Substitutions in a minibinder against a SET domain methyltransferase

The target, a SET domain-containing protein-lysine N-methyltransferase from Anaerolineales (possibly one domain of it): MIHPATELRYISPSIGFGVFATALIPQGTIVYVQDALEIVLPADHPLLTADIYQPILDKYSTVEKDGSRLLSWDIARYVNHSCQSNALSTGYGFEIAVRDIQPGEEITDDYGLFNLPYDMPCACGHPACRGSVRPSDFTALIQQWDTHLNAALAKLNSRQQPLWRYLDEETQTAVTNDLSSGDYRSVQALRH

The starting binder, 63 residues long: MRRFSSPEEFNRAFEEALEEAKKLPREEQDAFAKNKLLEFGMELAAGQRVSFELEGERRSFEF

This is the structural model for those sequences.
């Protein structure tokens, strides 16, 4: 489930669609939650080997450690990659704004946190573009990601959180406890 | 409903639909582009917005 202050926007034939902010989304705002309505295909599901769905699953699904495929039911599935993204996956599984996202700005994520089993070419155009998103990024970038995420998580309680109610109780409890201690979960917890 | 073999094929078909929409009167363009997204099998939750640029203007509608 994506943040409500968003729209789907057509960018170009080569990129397709992306998700754009329709209002200011401050740093520390939850932008995506794996909610209870998310489509789950178990690892042995017949559709995972259906040729007609492979391009859709390859582009729009994430892979869990057990081989299950997750597909967002809303426009969250259209969030594009940037090597200098304005959102990151937290070690809790939800995604947070790591800087202020202005109205009309594209919401972007770092797919290096998605446990991709292959290299994905990237031409995001940023000066720090990695050229590819690689499985090795998860080892190389942990400290950099955790630095940005810890700064964002420290602001979570000071922000309006329209997605908080869609987090499961275990995740809400873990976040609440870690906010009290100031010791946040590392993205290393996402690693398969 | 039209089925595509890939997201890239969908994107090319929508780009062609936008070029066709430019040939219509302005008041018909938004309905034409919306109907193409529906024909192409785009499904969004009710109240979700989609937008695109056509002839230098941002066009948008809700599902």
């Amino acid at each position: 489930m994506i943040h409500p202050a968003t729209e789907l926007r057509y960018i170009s034939p080569s990129i397709g669609f992306g998700v754009f902010a329709t209002a200011l989304i401050p740093q520390g705002t939850i932008v995506y939650v794996q909610d209870a309505l998310e489509i789950v295909l178990p690892a042995d599901h017949p559709l995972l080997t259906a040729d007609i769905y492979q391009p859709i699953l390859d582009k729009y699904s994430t892979v869990e450690k057990d081989g299950s495929r997750l597909l967002s039911w809303d426009i969250a599935r259209y969030v594009n990659h940037s090597c200098q993204s304005n959102a990151l996956s937290t070690g809790y599984g939800f995604e947070i704004a790591v800087r202020d996202i202005q109205p009309g700005e594209e919401i972007t994520d770092d797919y290096g946190l998605f446990n991709l089993p292959y290299d994905m070419p990237c031409a995001c155009g940023h000066p720090a573009c990695r050229g590819s998103v690689r499985p090795s990024d998860f080892t190389a970038l942990i400290q950099q990601w955790d630095t940005h995420l810890n700064a964002a998580l420290a602001k979570l309680n000071s922000r309006q959180q329209p997605l908080w109610r869609y987090l499961d109780e275990e995740t809400q409890t873990a976040v609440t406890n870690d906010l009290s201690s100031g010791d946040y979960r590392s993205v290393q917890a996402l690693r398969h | 409903m039209r089925r595509f073999s890939s997201p890239e094929e969908f994107n090319r078909a929508f780009e062609e639909a936008l070029e066709e929409a430019k040939k219509l009167p302005r008041e018909e363009q938004d309905a034409f582009a919306k109907n193409k997204l529906l024909e192409f099998g785009m499904e969004l939750a009710a109240g979700q917005r989609v937008s695109f640029e056509l002839e230098g203007e941002r066009r948008s509608f809700e599902f």

The binder's first strand pairs with the target strand running from E7 to Y10. Its first helix lies over target Y10, P13, G16 and F17 and reaches K59, while the loop before its first strand meets target L8, W73, D74 and I75. All structures and outcomes here are computed predictions rather than measurements, and real binding may differ. Substitutions are always in the binder, and each variant is made from, and compared with, the best design so far.

1. If we introduce F40Y, M42L and E43I, should we expect the binder to improve? Yes, an improvement is expected, and all three are kept. E43 only grazes target R77, whereas I43 makes a backbone hydrogen bond to it. L42 keeps methionine's contact with target L8, though it and binder F14 lose target F17. Position 40 has no lasting contact either way. Greater hydrophobicity at 43 may help the loop settle, but no substitution is tested alone.

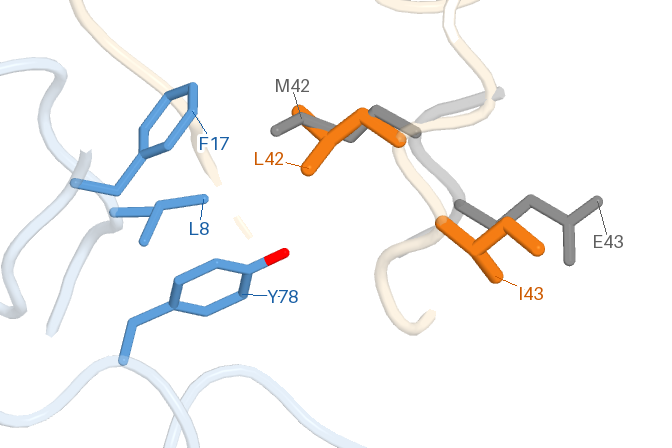
M42L and E43I near target L8, F17 and Y78, with old side chains gray, new ones orange and target residues blue. Dashes in these pictures mark polar contacts in a single prediction; only those that persist from model to model count as bonds in the text.

2. Does the S5Y, I43D, Q48K, R58E variant bind more tightly or more loosely in the model? More loosely, the model predicts, and it finds no reliable pose. R58E could relieve repulsion from target R9, but I43D puts an acid back in the loop, and Q48K adds a charge where glutamine rests against target I75. S5 hardly touches the target.

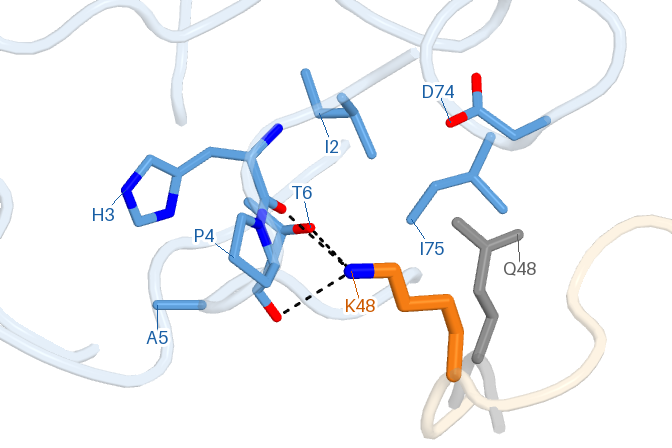
Q48K with target residues I2 to T6, D74 and I75.

3. Do E15D, D30L and L44V reduce the predicted affinity? No, they leave it about as it is, and are not kept. D15, like the longer glutamate, hydrogen-bonds to target Y10 and touches P13. V44 holds target I75 but loses L8, and position 30 stays off the interface. Binder F14 and L42 regain target F17, while I43 trades its hydrogen bond to target R77 for packing. These small changes may cancel.

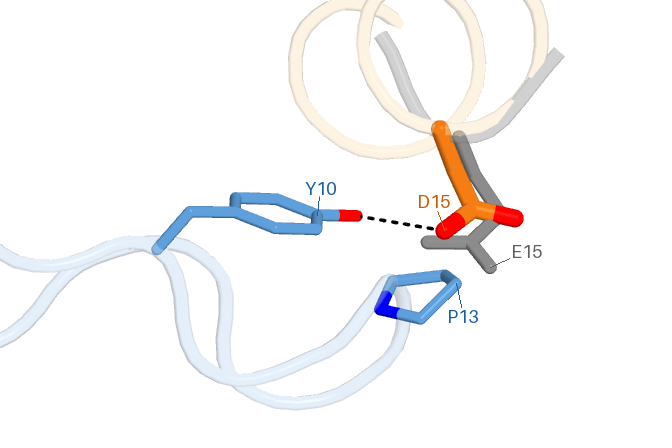
E15D beside target Y10 and P13.

4. Is the P7I, E8M, F10E, R58K variant worth making for tighter binding? No, it is predicted to bind far worse, with no dependable pose. Binder P7 had rested on target P55, K59 and Y60, and binder E8 had formed a salt bridge with K59. F10E is a strong suspect, since it replaces an aromatic ring against target F17 with a charge that is costly to bury.

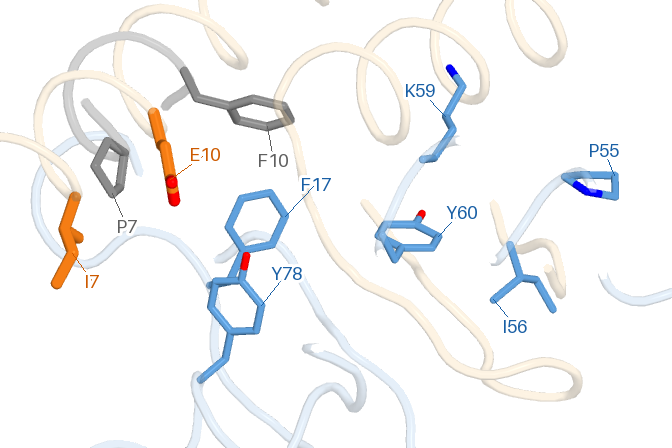
P7I and F10E with target F17, P55, I56, K59, Y60 and Y78.

5. Should we expect R3V, D30L and L44V to improve the binder? Yes, a large improvement is expected, and this becomes the best design so far. V44 again keeps target I75 and gives up L8. Binder F14 and L37 gain contact with target F17, and N11 hydrogen-bonds to the backbone of target P13, while binder P7 and E8 let go of target K59. Variant 3 shares D30L and L44V, which points to R3V or the absence of E15D. Yet R3 only brushes target I52 and Y53, and V3 has no steady contact, so the cause is unclear.

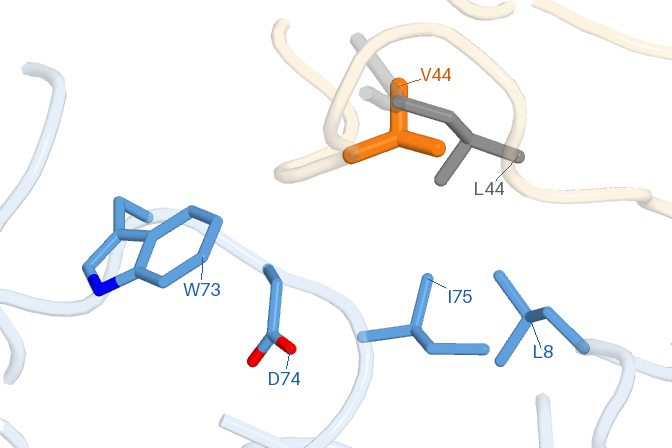
L44V among target L8, W73, D74 and I75.

6. With F10N, V44F and R49K, is the modelled binding tighter or looser? Much looser, and the model cannot place the binder reliably. F10N again removes the ring that meets target F17, and V44F may crowd target I75. R49 pairs with target L8 through its backbone, which lysine could also do.

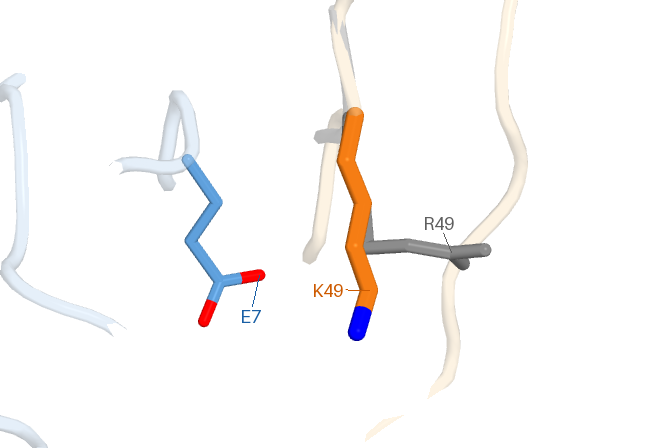
R49K next to target E7.

7. Do E15D, L42N and F52Q lower the predicted affinity? Yes, sharply, leaving no trustworthy pose. L42 now sits against target L8, F17 and Y78, a hydrophobic patch likely to suit polar asparagine poorly. F52 only skims target Y10, but may support the binder's own fold. E15D, tolerated in variant 3, is less suspect.

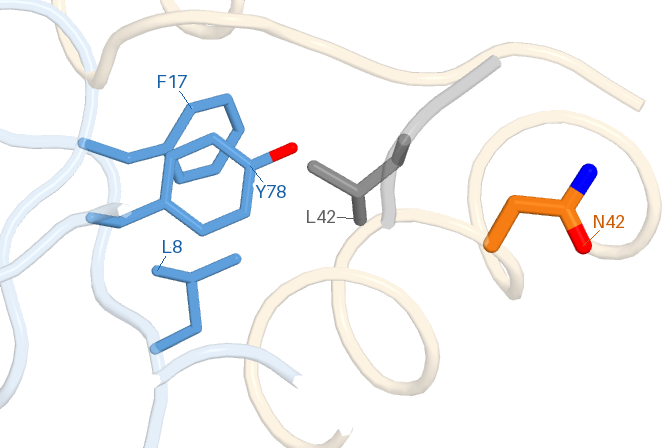
L42N with target L8, F17 and Y78, the variant laid onto the earlier design's pose.

8. Would N11G, R49Q, S51P and R58Q be worth making for tighter binding? No, far weaker binding is predicted, without a settled pose. S51 pairs through its backbone with target L8 and Y10 and hydrogen-bonds to E7. Proline lacks a backbone NH, so it probably breaks that strand pairing. N11G also removes a side chain that touches target P13 and G16, and glycine tends to weaken helices.

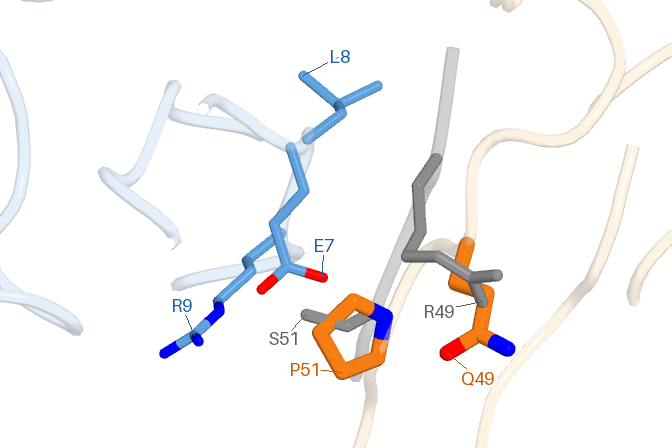
S51P and R49Q along target E7, L8 and R9.

9. If we introduce M1Y, F14R, L42A and I43Y, should we expect an improvement? No, expect a steep decline, with no reliable pose. I43 by now nestles among target Y60, S72, W73, D74, R77 and Y78, where tyrosine may be too large. L42A shrinks its hydrophobic neighbor, and F14R puts a charge against target Y10 and F17. M1 had touched target K59.

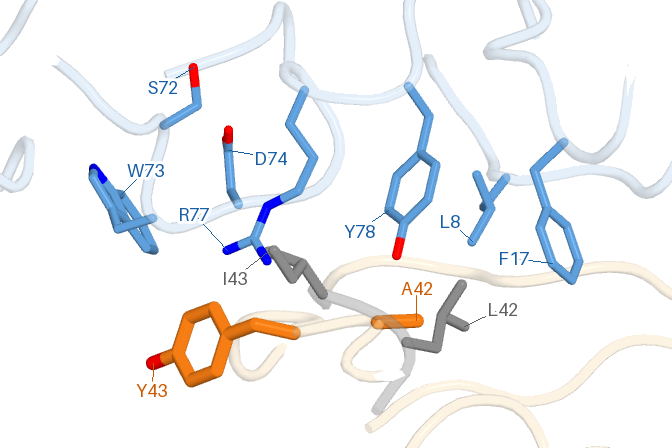
I43Y and L42A with target L8, F17, S72, W73, D74, R77 and Y78.

10. Does the model have E15R, I43L, Q48F and S51A binding more tightly or more loosely? Far more loosely, and the predicted pose is uncertain. Q48 had hydrogen-bonded to target D74 and the backbone of I75, and S51 to target E7; neither replacement has a side chain that can do so. E15R reverses the charge beside target Y10. Leucine branches differently from isoleucine and may fit less well at 43.

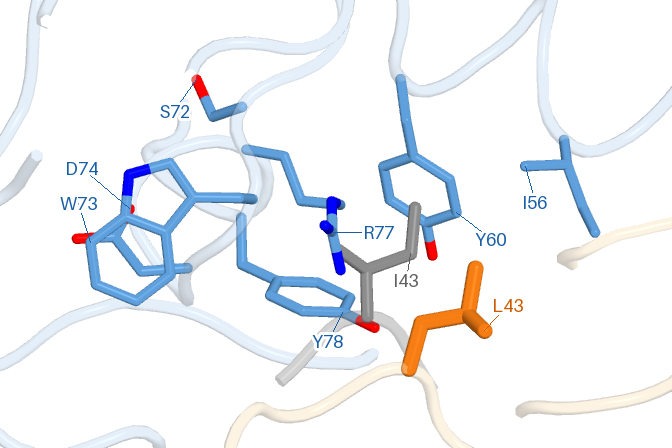
I43L among target I56, Y60, S72, W73, D74, R77 and Y78.

11. Do F14L, E15Y, L42I and Q48W reduce the predicted affinity? Yes, greatly, and no convincing pose remains. F14L and L42I stay hydrophobic but reshape the surface that meets target F17. E15Y and Q48W put bulky rings where polar side chains had bonded to target Y10 and D74. Hydrophobicity alone seems insufficient here.

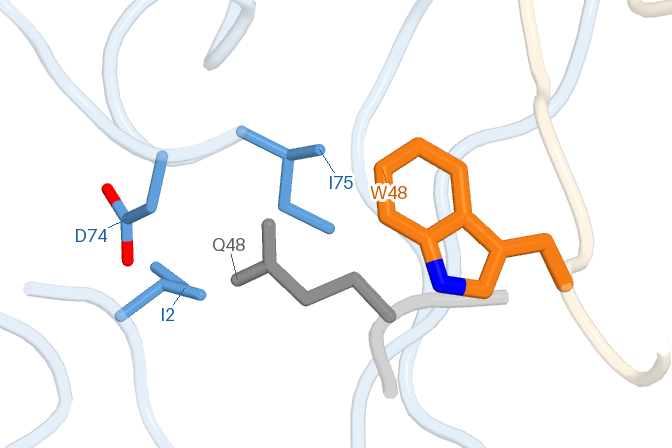
Q48W with target I2, D74 and I75, the variant laid onto the earlier design's pose.

12. Is the E15D, K23A, N35A, L38I variant worth making for tighter binding? Yes, it is predicted to bind better, and all four are carried forward. D15 preserves the hydrogen bond to target Y10 and the contact with P13. The other positions lie in binder helices, without lasting target contacts before or after. Alanine may steady those helices, but the contacts do not explain the gain.

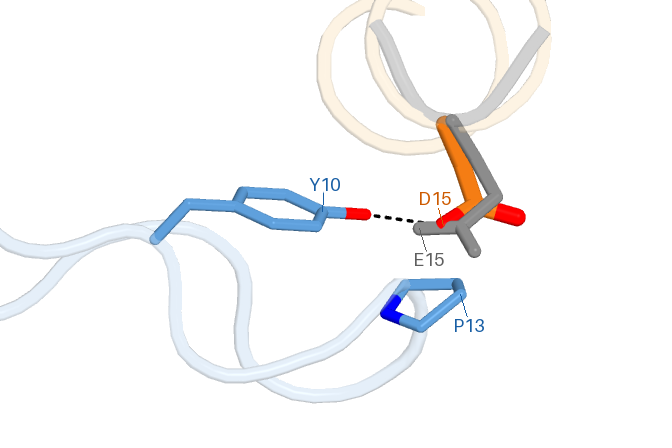
E15D with target Y10 and P13.

13. Should I43F, Q48H and S51A be expected to improve the binder? No, expect a large decline. F43 keeps the backbone hydrogen bond to target Y78 but packs only against R77, suggesting that the ring cannot settle where isoleucine does. H48 still touches target D74 and I75 but bonds to neither. A51 keeps the strand pairing and loses the hydrogen bond to target E7.

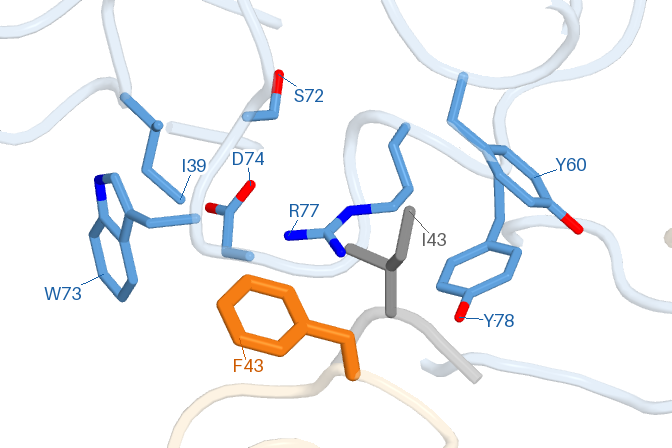
I43F with target I39, Y60, S72, W73, D74, R77 and Y78.

14. Is predicted binding tighter or looser with N11G, D15M, I43V and V50I? Much looser, with no dependable pose. Valine is a carbon shorter than isoleucine and may underfill the pocket at 43, while V50I adds bulk against target L8. N11G strips a side chain from beside target P13 and G16, and D15M removes the acid that bonds to target Y10.

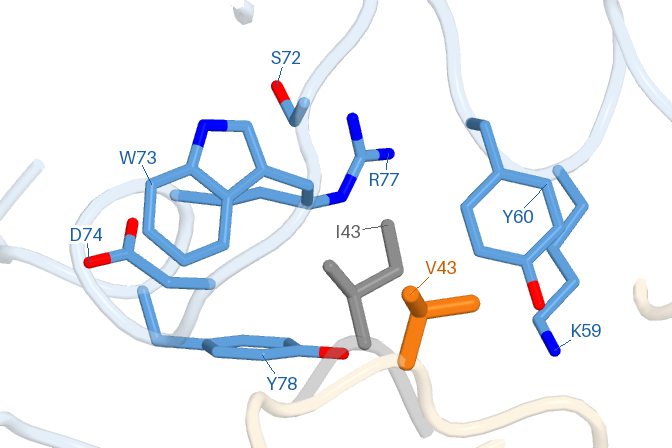
I43V with target K59, Y60, S72, W73, D74, R77 and Y78, the variant laid onto the earlier design's pose.

15. Do N11I, F52Y and R58I cut the predicted affinity? Yes, by a lot. I11 still touches target P13 and G16, but the backbone hydrogen bond to target Y10 is gone, and binder L37 and L42 lose target F17. Y52 remains marginal. I58 loses contact with target R9, which now hydrogen-bonds to binder S51. Removing the like-charge pairing of the two arginines does not make up for the losses.

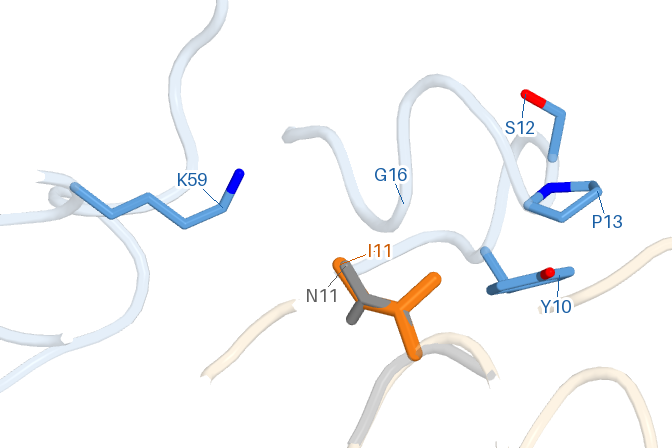
N11I with target Y10, S12, P13, G16 and K59, the old binder laid onto the new pose.

16. Would F10N, D15L, V44I and F52V be worth making for tighter binding? No, the prediction is far worse, and the binder has no reliable placement. F10N takes the ring away from target F17, and D15L cannot supply a side-chain hydrogen bond to target Y10. These losses could mask any effect of the slightly larger I44 against target I75, or of trimming F52.

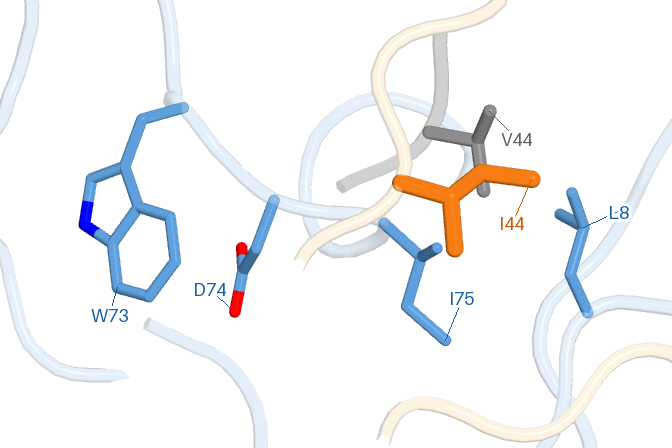
V44I near target L8, W73, D74 and I75.

17. If we introduce D15Y, L42Y and R49M, should we expect an improvement? No, expect a large decline. Y42 keeps target F17 and Y78 but loses L8, and binder I43 no longer packs against Y78, so the larger ring may disturb the loop. Y15 packs against target Y10 and P13, with a backbone hydrogen bond to Y10 replacing aspartate's bond. M49 keeps the strand pairing and touches target E7, but lacks the positive charge that could complement it.

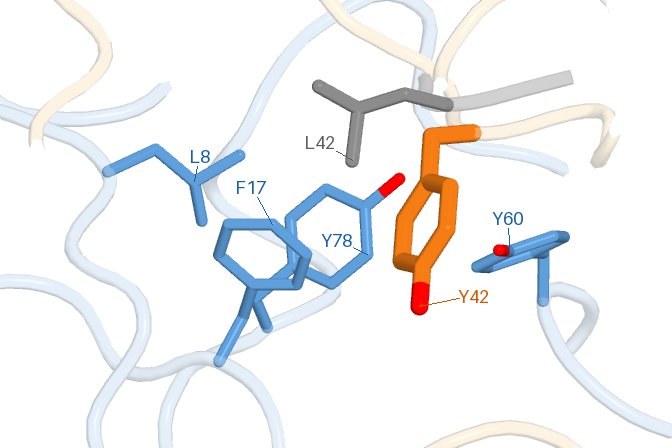
L42Y among target L8, F17, Y60 and Y78.

18. Does the D15E, L42M, I43R variant bind more tightly or more loosely in the model? Far more loosely, it predicts, and the pose shifts. R43 only grazes target R77 and Y78, M42 loses Y78, and binder Q48 loses its hydrogen bond to target D74. E15 keeps its bond to target Y10. The likeliest cause is a long, positive side chain that fits isoleucine's pocket poorly and lies near target R77.

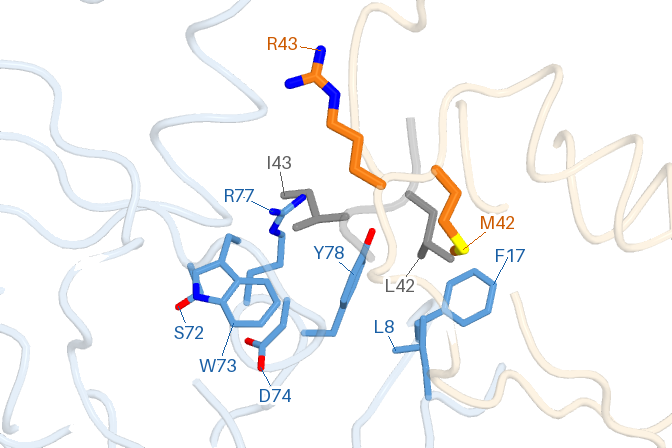
I43R and L42M with target L8, F17, S72, W73, D74, R77 and Y78.

The best design overall is variant 12, which carries R3V, E15D, K23A, D30L, N35A, L38I, F40Y, M42L, E43I and L44V. It is predicted to bind far better than the start, with a confidently modelled interface.

Its sequence: MRVFSSPEEFNRAFDEALEEAKALPREEQLAFAKAKLIEYGLIVAAGQRVSFELEGERRSFEF

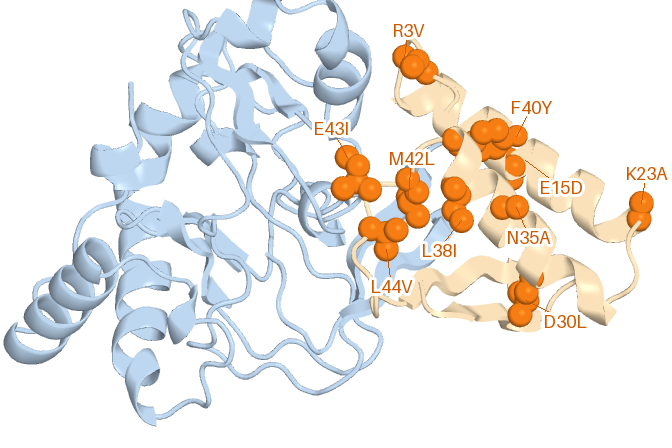
The final complex, with the target pale blue, the binder pale orange and side chains that differ from the start as orange spheres.

The predictions favor a binder whose loop fits the target with medium-sized hydrophobic side chains: isoleucine at 43 among target Y60, S72, W73, D74, R77 and Y78, leucine at 42 against target L8, F17 and Y78, and valine at 44 against target I75. On the first helix, they favor phenylalanines at 10 and 14 over target F17, asparagine at 11 by target P13, and an acid at 15 for target Y10. Binder residues 49 to 51 should stay paired with the target strand, with serine at 51 bonding to target E7, and glutamine at 48 bonding to target D74 and I75.

The predictions argue against charges or aromatic rings at 43, polar or resized side chains at 42, polar replacements for F10 and F14, glycine at 11, rings at 48 and proline in the paired strand. Every variant combines several substitutions, so these preferences are inferences, and part of the predicted gain may come from positions that hardly touch the target.